The target is an IS200/IS605 family transposase from bacteria.

Target sequence: MPNTYSSHFFHIVFSTKNRRRLITQEIEKKIWTFISGSVKRAGATPLRVGGYDDHIHVLMMAKPSSNTSKIVQQIKGESSRWISQTFENRRTFKWQDGYASFTVSRSALSSVEAYIKNQRSHHSRMGFEDEYRKLLDLHDVDIVDEKYLFG

Starting minibinder sequence: MLSRAERRQRRRLIRVMRRYIRQSVRMVRAGASEREFDRLLRRAARVLMRIARGNPALERRAIRFLRNLRSAWNWYLERRQ

Structure prediction before any mutation:
């Protein structure tokens, strides 16, 4: 029987509308903090929030019964309103429709958190294919839990 | 603890998963269409589920991999628009 009482971990990624570079270094910490609160208000546990000028990464823990789509919708709605009302040069701030969701194994949590923490340290932009490769590498080596195989 | 046969099954599954990752990266670099990606994903599903057959944990891992492969593609498409 699988470990049905374990929490589920999700790595969520979404962009600003039209990939506008509106999440500048001056305001990013306030945005990450607000979004961590939004995750909590939506009923999940935020483990790490970070990102870059034009996108956000959220690592969160949620119950198997949680509706990830609804959590993301709440995060987007709350944060877009707060950002547009809080920062003068962001009155037209919107998120792009859609998001990516990766199911994260417990063994990958540390690697995903480290990936999210390092988003800002480089301002040079990776190509889309480089980011695509990185996200897959981050999530491709999920080690099957041997206890899970026999339990 | 995995049996010897189960360890071989797992190694094969992971090796083939990584081959599909490399193929999908090449498709992104080449600007492949959604139709081309769908064909890759369908083929990967058939092959990985065959390899994992009979081992529920490996079947679940294959399904998780396929979902994550689709998620990465969708993210890249949204970034490319």
């Amino acid at each position: 029987m699988p470990n049905t009482y374990s929490s589920h971990f999700f790595h969520i990624v979404f962009s600003t509308k039209n990939r506008r570079r509106l999440i500048t270094q001056e305001i990013e910490k306030k945005i990450w903090t607000f979004i961590s609160g939004s995750v909590k208000r939506a009923g999940a546990t935020p483990l790490r929030v970070g990102g870059y000028d034009d996108h956000i990464h959220v690592l969160m823990m949620a119950k198997p019964s949680s509706n990830t789509s609804k959590i993301v919708q709440q995060i987007k709605g709350e944060s877009s309103r707060w950002i547009s009302q809080t920062f003068e040069n962001r009155r037209t701030f919107k998120w792009q429709d859609g998001y990516a969701s990766f199911t994260v194994s417990r063994s990958a949590l540390s690697s995903v958190e480290a990936y999210i923490k390092n988003q800002r340290s480089h301002h040079s932009r990776m190509g889309f294919e480089d980011e695509y490769r990185k996200l897959l590498d981050l999530h491709d080596v999920d080690i099957v839990d041997e206890k899970y195989l026999f339990g | 603890m995995l049996s010897r046969a189960e360890r071989r099954q797992r190694r094969r599954l992971i090796r083939v998963m990584r081959r599909y990752i490399r193929q999908s990266v090449r498709m992104v670099r080449a600007g492949a269409s959604e139709r081309e990606f769908d064909r890759l994903l369908r083929r990967a599903a058939r092959v990985l589920m065959r390899i994992a057959r009979g081992n529920p944990a490996l079947e679940r891992r294959a399904i998780r991999f396929l979902r994550n492969l689709r998620s990465a593609w969708n993210w890249y498409l949204e970034r490319r628009q």

All structures described here, and all gains, losses and neutral effects, were computed rather than measured.

## Variant 1: E6Y

E6Y left the binder about as potent as the starting design in the prediction. Neither glutamate nor tyrosine at this helix 1 position made a lasting target contact, which probably explains the indifference. The starting design remained the parent sequence.

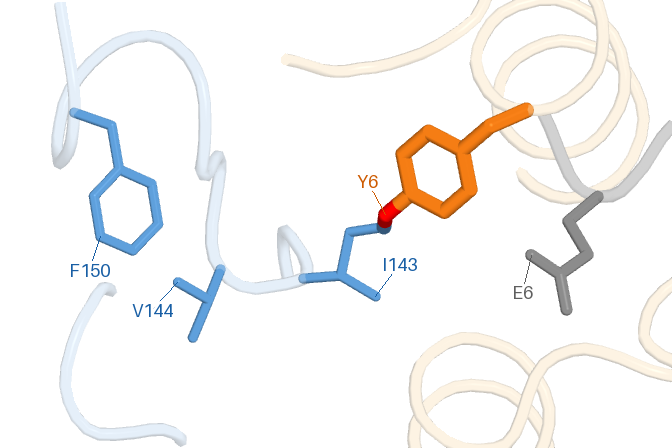
E6Y near target I143, V144 and F150, with the old side chain gray, the new one orange and target residues blue. Each close-up shows one of several predicted models, with close polar atoms joined by dashes; a bond that most other predictions lack is treated as absent in the text.

## Variant 2: E78M

Computationally, the binder carrying E78M bound more favorably than the parent sequence. In helix 3, E78 had offered a backbone hydrogen bond to target R19, whereas methionine lay against target F14, S15, Q96, G98 and Y99. This uncharged, partly aromatic surface plausibly suited a neutral side chain better than a carboxylate, which is costly to strip of water. E78M was carried forward.

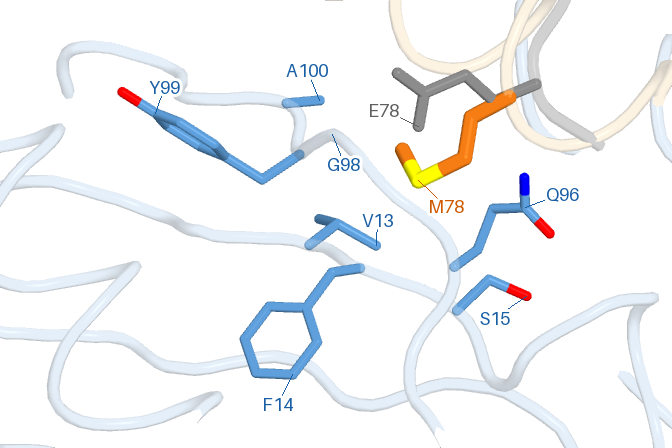
E78M beside target F14, S15, Q96, G98 and Y99.

## Variant 3: I14R

The I14R change seemed to do nothing for predicted binding. Neither side chain engaged the target steadily from helix 1, so the added positive charge found no regular partner.

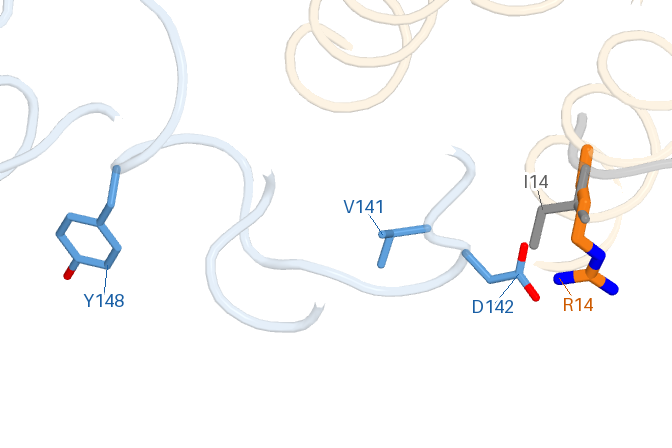
I14R near target V141, D142 and Y148.

## Variant 4: R10L

R10L was evaluated for its effect on binding, and the prediction was neutral. Arginine in helix 1 had formed a salt bridge with target D145, while leucine made no persistent contact. The bridge apparently contributed little, as is common for ion pairs exposed to water.

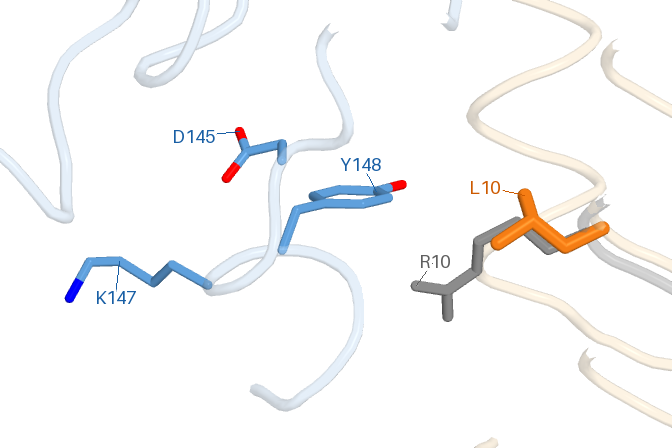
R10L near target D145, K147 and Y148.

## Variant 5: R10I

Modelling R10I suggested essentially unchanged binding. Isoleucine exchanged the salt bridge to target D145 for a nonpolar contact with target L149. Since leucine had fared similarly with neither interaction, both appeared dispensable.

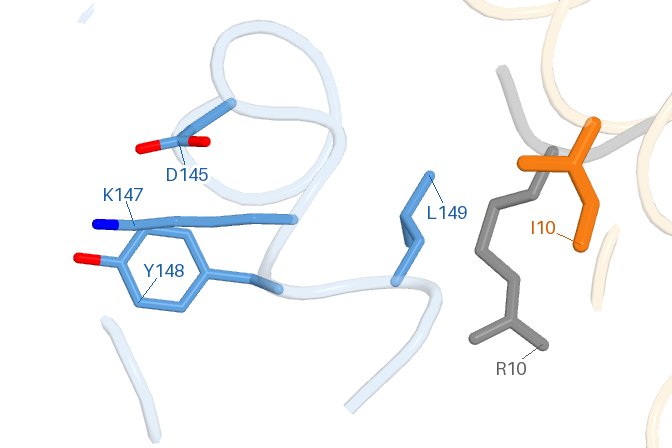
R10I near target D145, Y148 and L149.

## Variant 6: L2M and R61H

With L2M and R61H included, the binder was expected to track the parent sequence closely. Loop position 2 had no stable contact before or after. In helix 3, R61 had only grazed target D140, V141 and D142, and histidine settled against V141, a modest adjustment with no evident benefit.

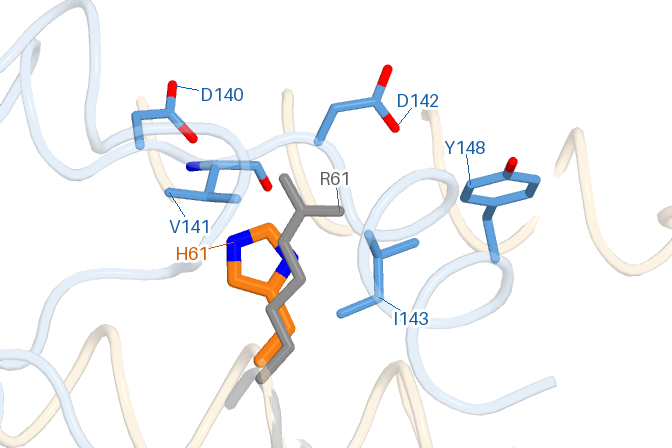
R61H beside target D140, V141 and D142.

## Variant 7: M78Q

M78Q gave a binder predicted to be about as potent as the parent sequence. Glutamine retained methionine's packing against target F14, S15 and Q96, and hydrogen-bonded to the target backbone at D97 and G98. That a polar residue could stand in suggested that the earlier gain owed more to removing charge than to adding hydrophobicity. Methionine stayed.

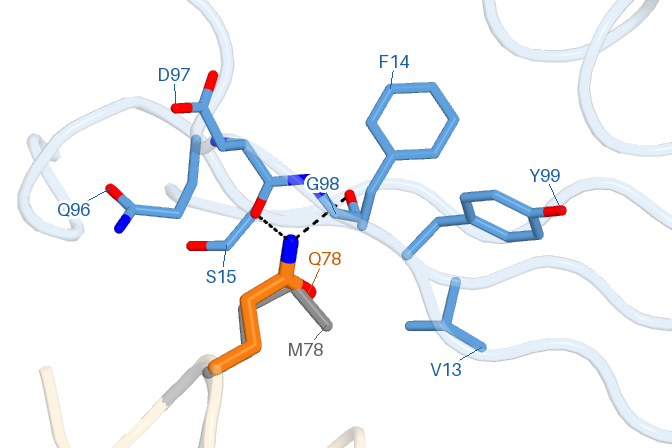
M78Q among target F14, S15, Q96, D97 and G98.

## Variant 8: R10W

Computationally, the R10W binder bound comparably to the parent sequence. Tryptophan gave up the salt bridge with target D145 and leaned on target L149, as isoleucine had. Even a large aromatic ring seemed to gain nothing here.

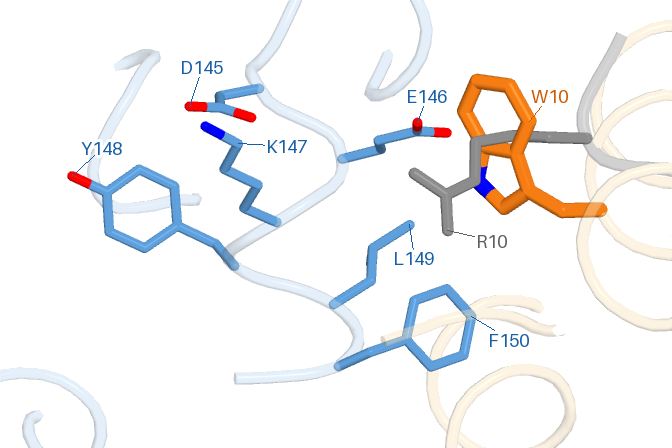
R10W near target D145, Y148, L149 and F150.

## Variant 9: R7I and A72G

Together, R7I and A72G seemed to make little difference to modelled binding. Isoleucine in helix 1 reached target F150, where arginine had lacked a steady partner. In helix 3, A72 had nestled against target F102, Y132 and L136, which glycine only brushed. The gain and loss may have cancelled, or both may have been minor.

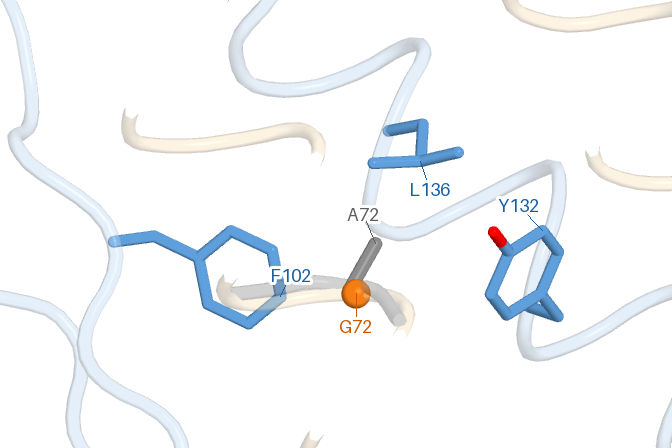
A72G facing target F102, Y132 and L136.

## Variant 10: V25F and W75F

V25F and W75F were evaluated together, and the predicted effect was unfavorable. In helix 1, F25 kept valine's contact with target Y132 but traded R133 for E129, while binder S24 lost its packing on Y132. In helix 3, F75 kept tryptophan's contacts with target V13, E131 and L135, exchanging F14 and H55 for F128. Crowding near Y132 was one possible cause, but neither change was tested alone.

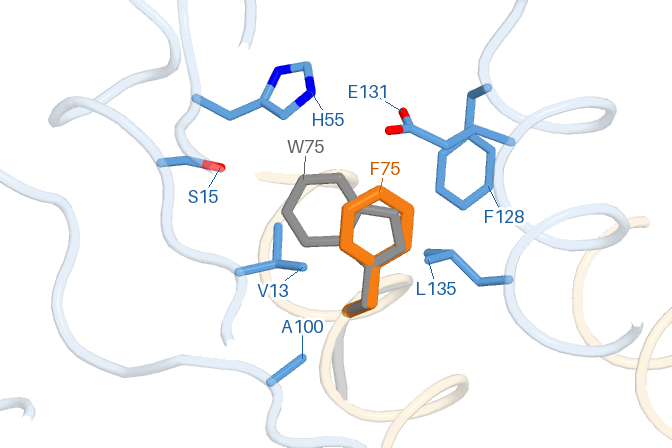
W75F among target V13, H55, F128, E131 and L135.

## Variant 11: R18L and R79L

Modelling R18L with R79L suggested poorer binding. Position 18 in helix 1, previously unengaged, gained contact with target V141. In helix 3, L79 kept the backbone hydrogen bond to target R19 and lay against R19 and F128, but lacked arginine's hydrogen bond to target S15 and salt bridges to D54 and E131. Those losses may have outweighed the new packing, although R18L could also have been responsible.

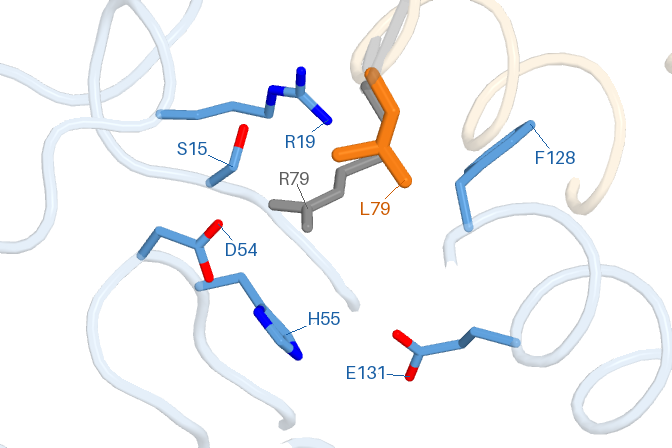
R79L beside target S15, R19, D54, F128 and E131.

## Variant 12: S71G

With S71G included, the binder was predicted to outbind the parent sequence by a wide margin. Serine in helix 3 had hydrogen-bonded to the backbone of target S101 and rested against F102, whereas glycine only skimmed target A100, S101 and F102. Nearby, binder W75 gained contact with target Y132 and lost F14.

These contacts alone did not explain so large a gain. Removing the side chain may have let the helix sit more comfortably against the target strand, repaying the lost hydrogen bond. S71G joined E78M in the parent sequence.

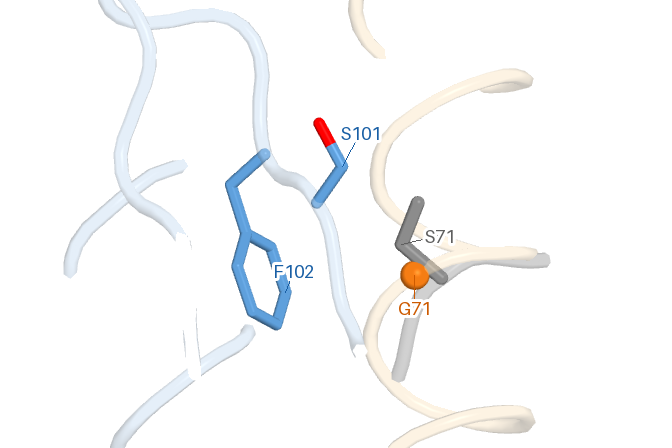
S71G opposite target S101 and F102.

## Variant 13: W75I

W75I rendered the binder far less potent in the prediction. Tryptophan had lain among target V13, F128, E131, Y132 and L135. Isoleucine lost E131 and Y132, picked up target A100 and F102, and the binder shifted position. A short, branched side chain probably could not fill this largely hydrophobic pocket as a flat ring did.

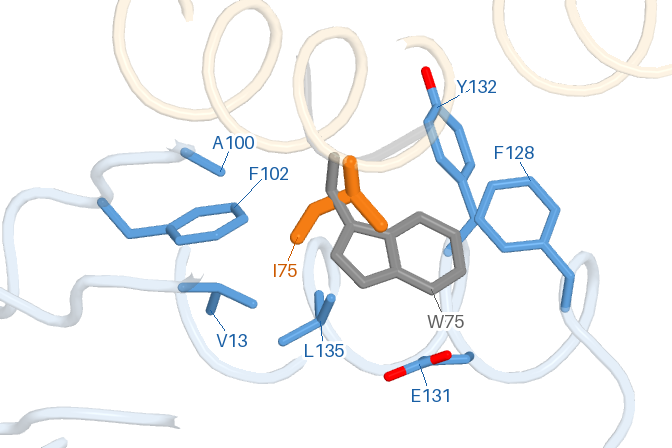
W75I among target V13, F102, F128, Y132 and L135.

## Variant 14: V25L and R79M

Computationally, the binder carrying V25L and R79M bound much like the parent sequence. Leucine kept contact with target Y132 but not R133. Methionine surrendered arginine's polar links to target S15 and D54, yet removed a positive charge beside target R19 and fitted against R19, H55 and F128. These effects may have balanced, and the pair was not retained.

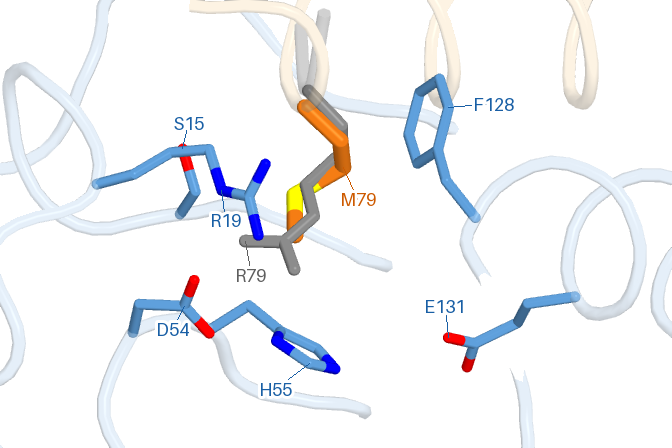
R79M beside target S15, R19, D54, H55 and F128.

## Variant 15: N74L

The N74L change seemed to hurt predicted binding. Asparagine in helix 3 had scarcely met target Y99 and A100, whereas leucine pressed against A100. Elsewhere, binder I21 lost its packing with target D140, and binder R79 with target R19. Extra nonpolar bulk beside the strand may have disturbed the wider fit.

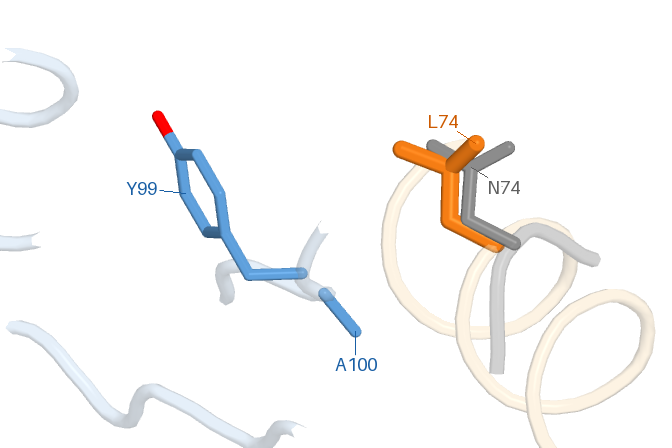
N74L next to target Y99 and A100.

## Variant 16: R64H and R79A

R64H and R79A, both in helix 3, were assessed jointly, and the computed verdict was unfavorable. Histidine kept arginine's packing on target T103 and added hydrogen bonds to T103 and the H139 backbone. Alanine retained the backbone bond to target R19 and contact with F128, but lost the R19 packing and the links to S15 and D54. Shortening residue 79 was a plausible cause, though it was not isolated.

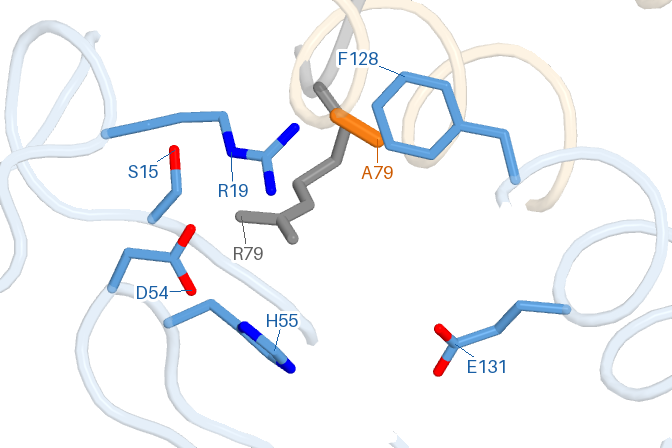
R79A beside target S15, R19, D54 and F128.

## Variant 17: R29D

Modelling R29D suggested little change in binding. Arginine in helix 1 had rested against target E129, and aspartate placed a like charge near it. Water may have screened the repulsion.

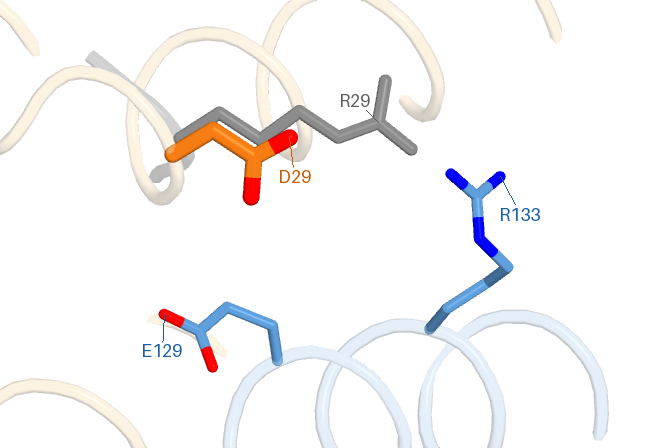
R29D near target E129 and R133.

## Variant 18: A72L

With A72L included, the binder was expected to fall far short of the parent sequence. Leucine kept alanine's contacts with target F102, Y132 and L136 and added L135. However, binder I21, S24 and V25 lost their packing on target D140, Y132 and R133, respectively. The larger side chain probably acted as a wedge, lifting helix 1 away.

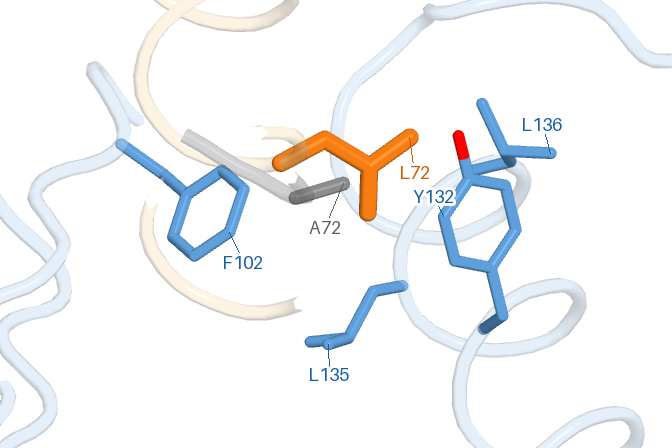
A72L facing target F102, Y132, L135 and L136.

## Variant 19: W75F and R79M

W75F with R79M made the binder more potent than the parent sequence in the prediction. Phenylalanine preserved tryptophan's contacts with target V13, F128, E131, Y132 and L135. Methionine again lay against target R19, H55 and F128 without arginine's like charge, and binder R29 gained a salt bridge to target D130.

Each change had appeared earlier without benefit, but alongside a larger residue at position 25, and W75F had preceded S71G. Context therefore seemed to matter, and neither change could claim the gain alone. Both were kept.

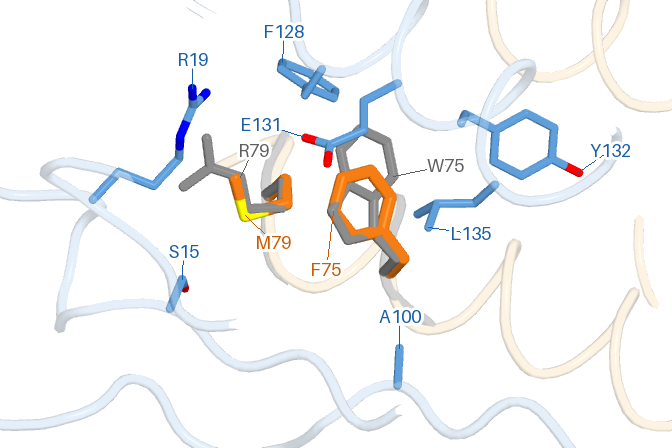
W75F and R79M among target R19, F128, E131, Y132 and L135.

## What the predictions favored

The best design combined S71G, W75F, E78M and R79M, all in helix 3, and was predicted to bind far better than the starting design.

Final sequence: MLSRAERRQRRRLIRVMRRYIRQSVRMVRAGASEREFDRLLRRAARVLMRIARGNPALERRAIRFLRNLRGAWNFYLMMRQ

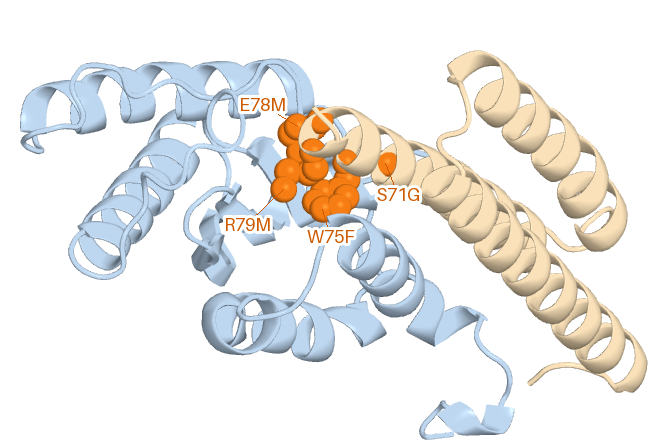
The final complex, with the target pale blue, the binder pale orange and the changed side chains as orange spheres.

Helix 3 carried most of the modelled interface. Binder N68 hydrogen-bonded to the backbone of target T103, while binder L69, A72, F75 and Y76 covered the hydrophobic surface around target F102, F128, Y132, L135 and L136. From helix 1, I21, S24, V25 and V28 completed the packing around target Y132 and L136.

The predictions favored very small residues where the binder approached closely, with glycine at 71 and nothing larger than alanine at 72. They favored an aromatic ring at 75 and a long, uncharged side chain, methionine or glutamine, at 78. At 79, a long, flexible side chain served best, particularly methionine paired with F75.

They disfavored leucine at 72 or 74 and isoleucine at 75. Phenylalanine at 25 and leucine or alanine at 79 were also suspect, though seen only in paired changes. Changes at 6, 10, 14 and 29 mattered little, suggesting that this target rewarded a close fit along helix 3 more than peripheral salt bridges or added bulk.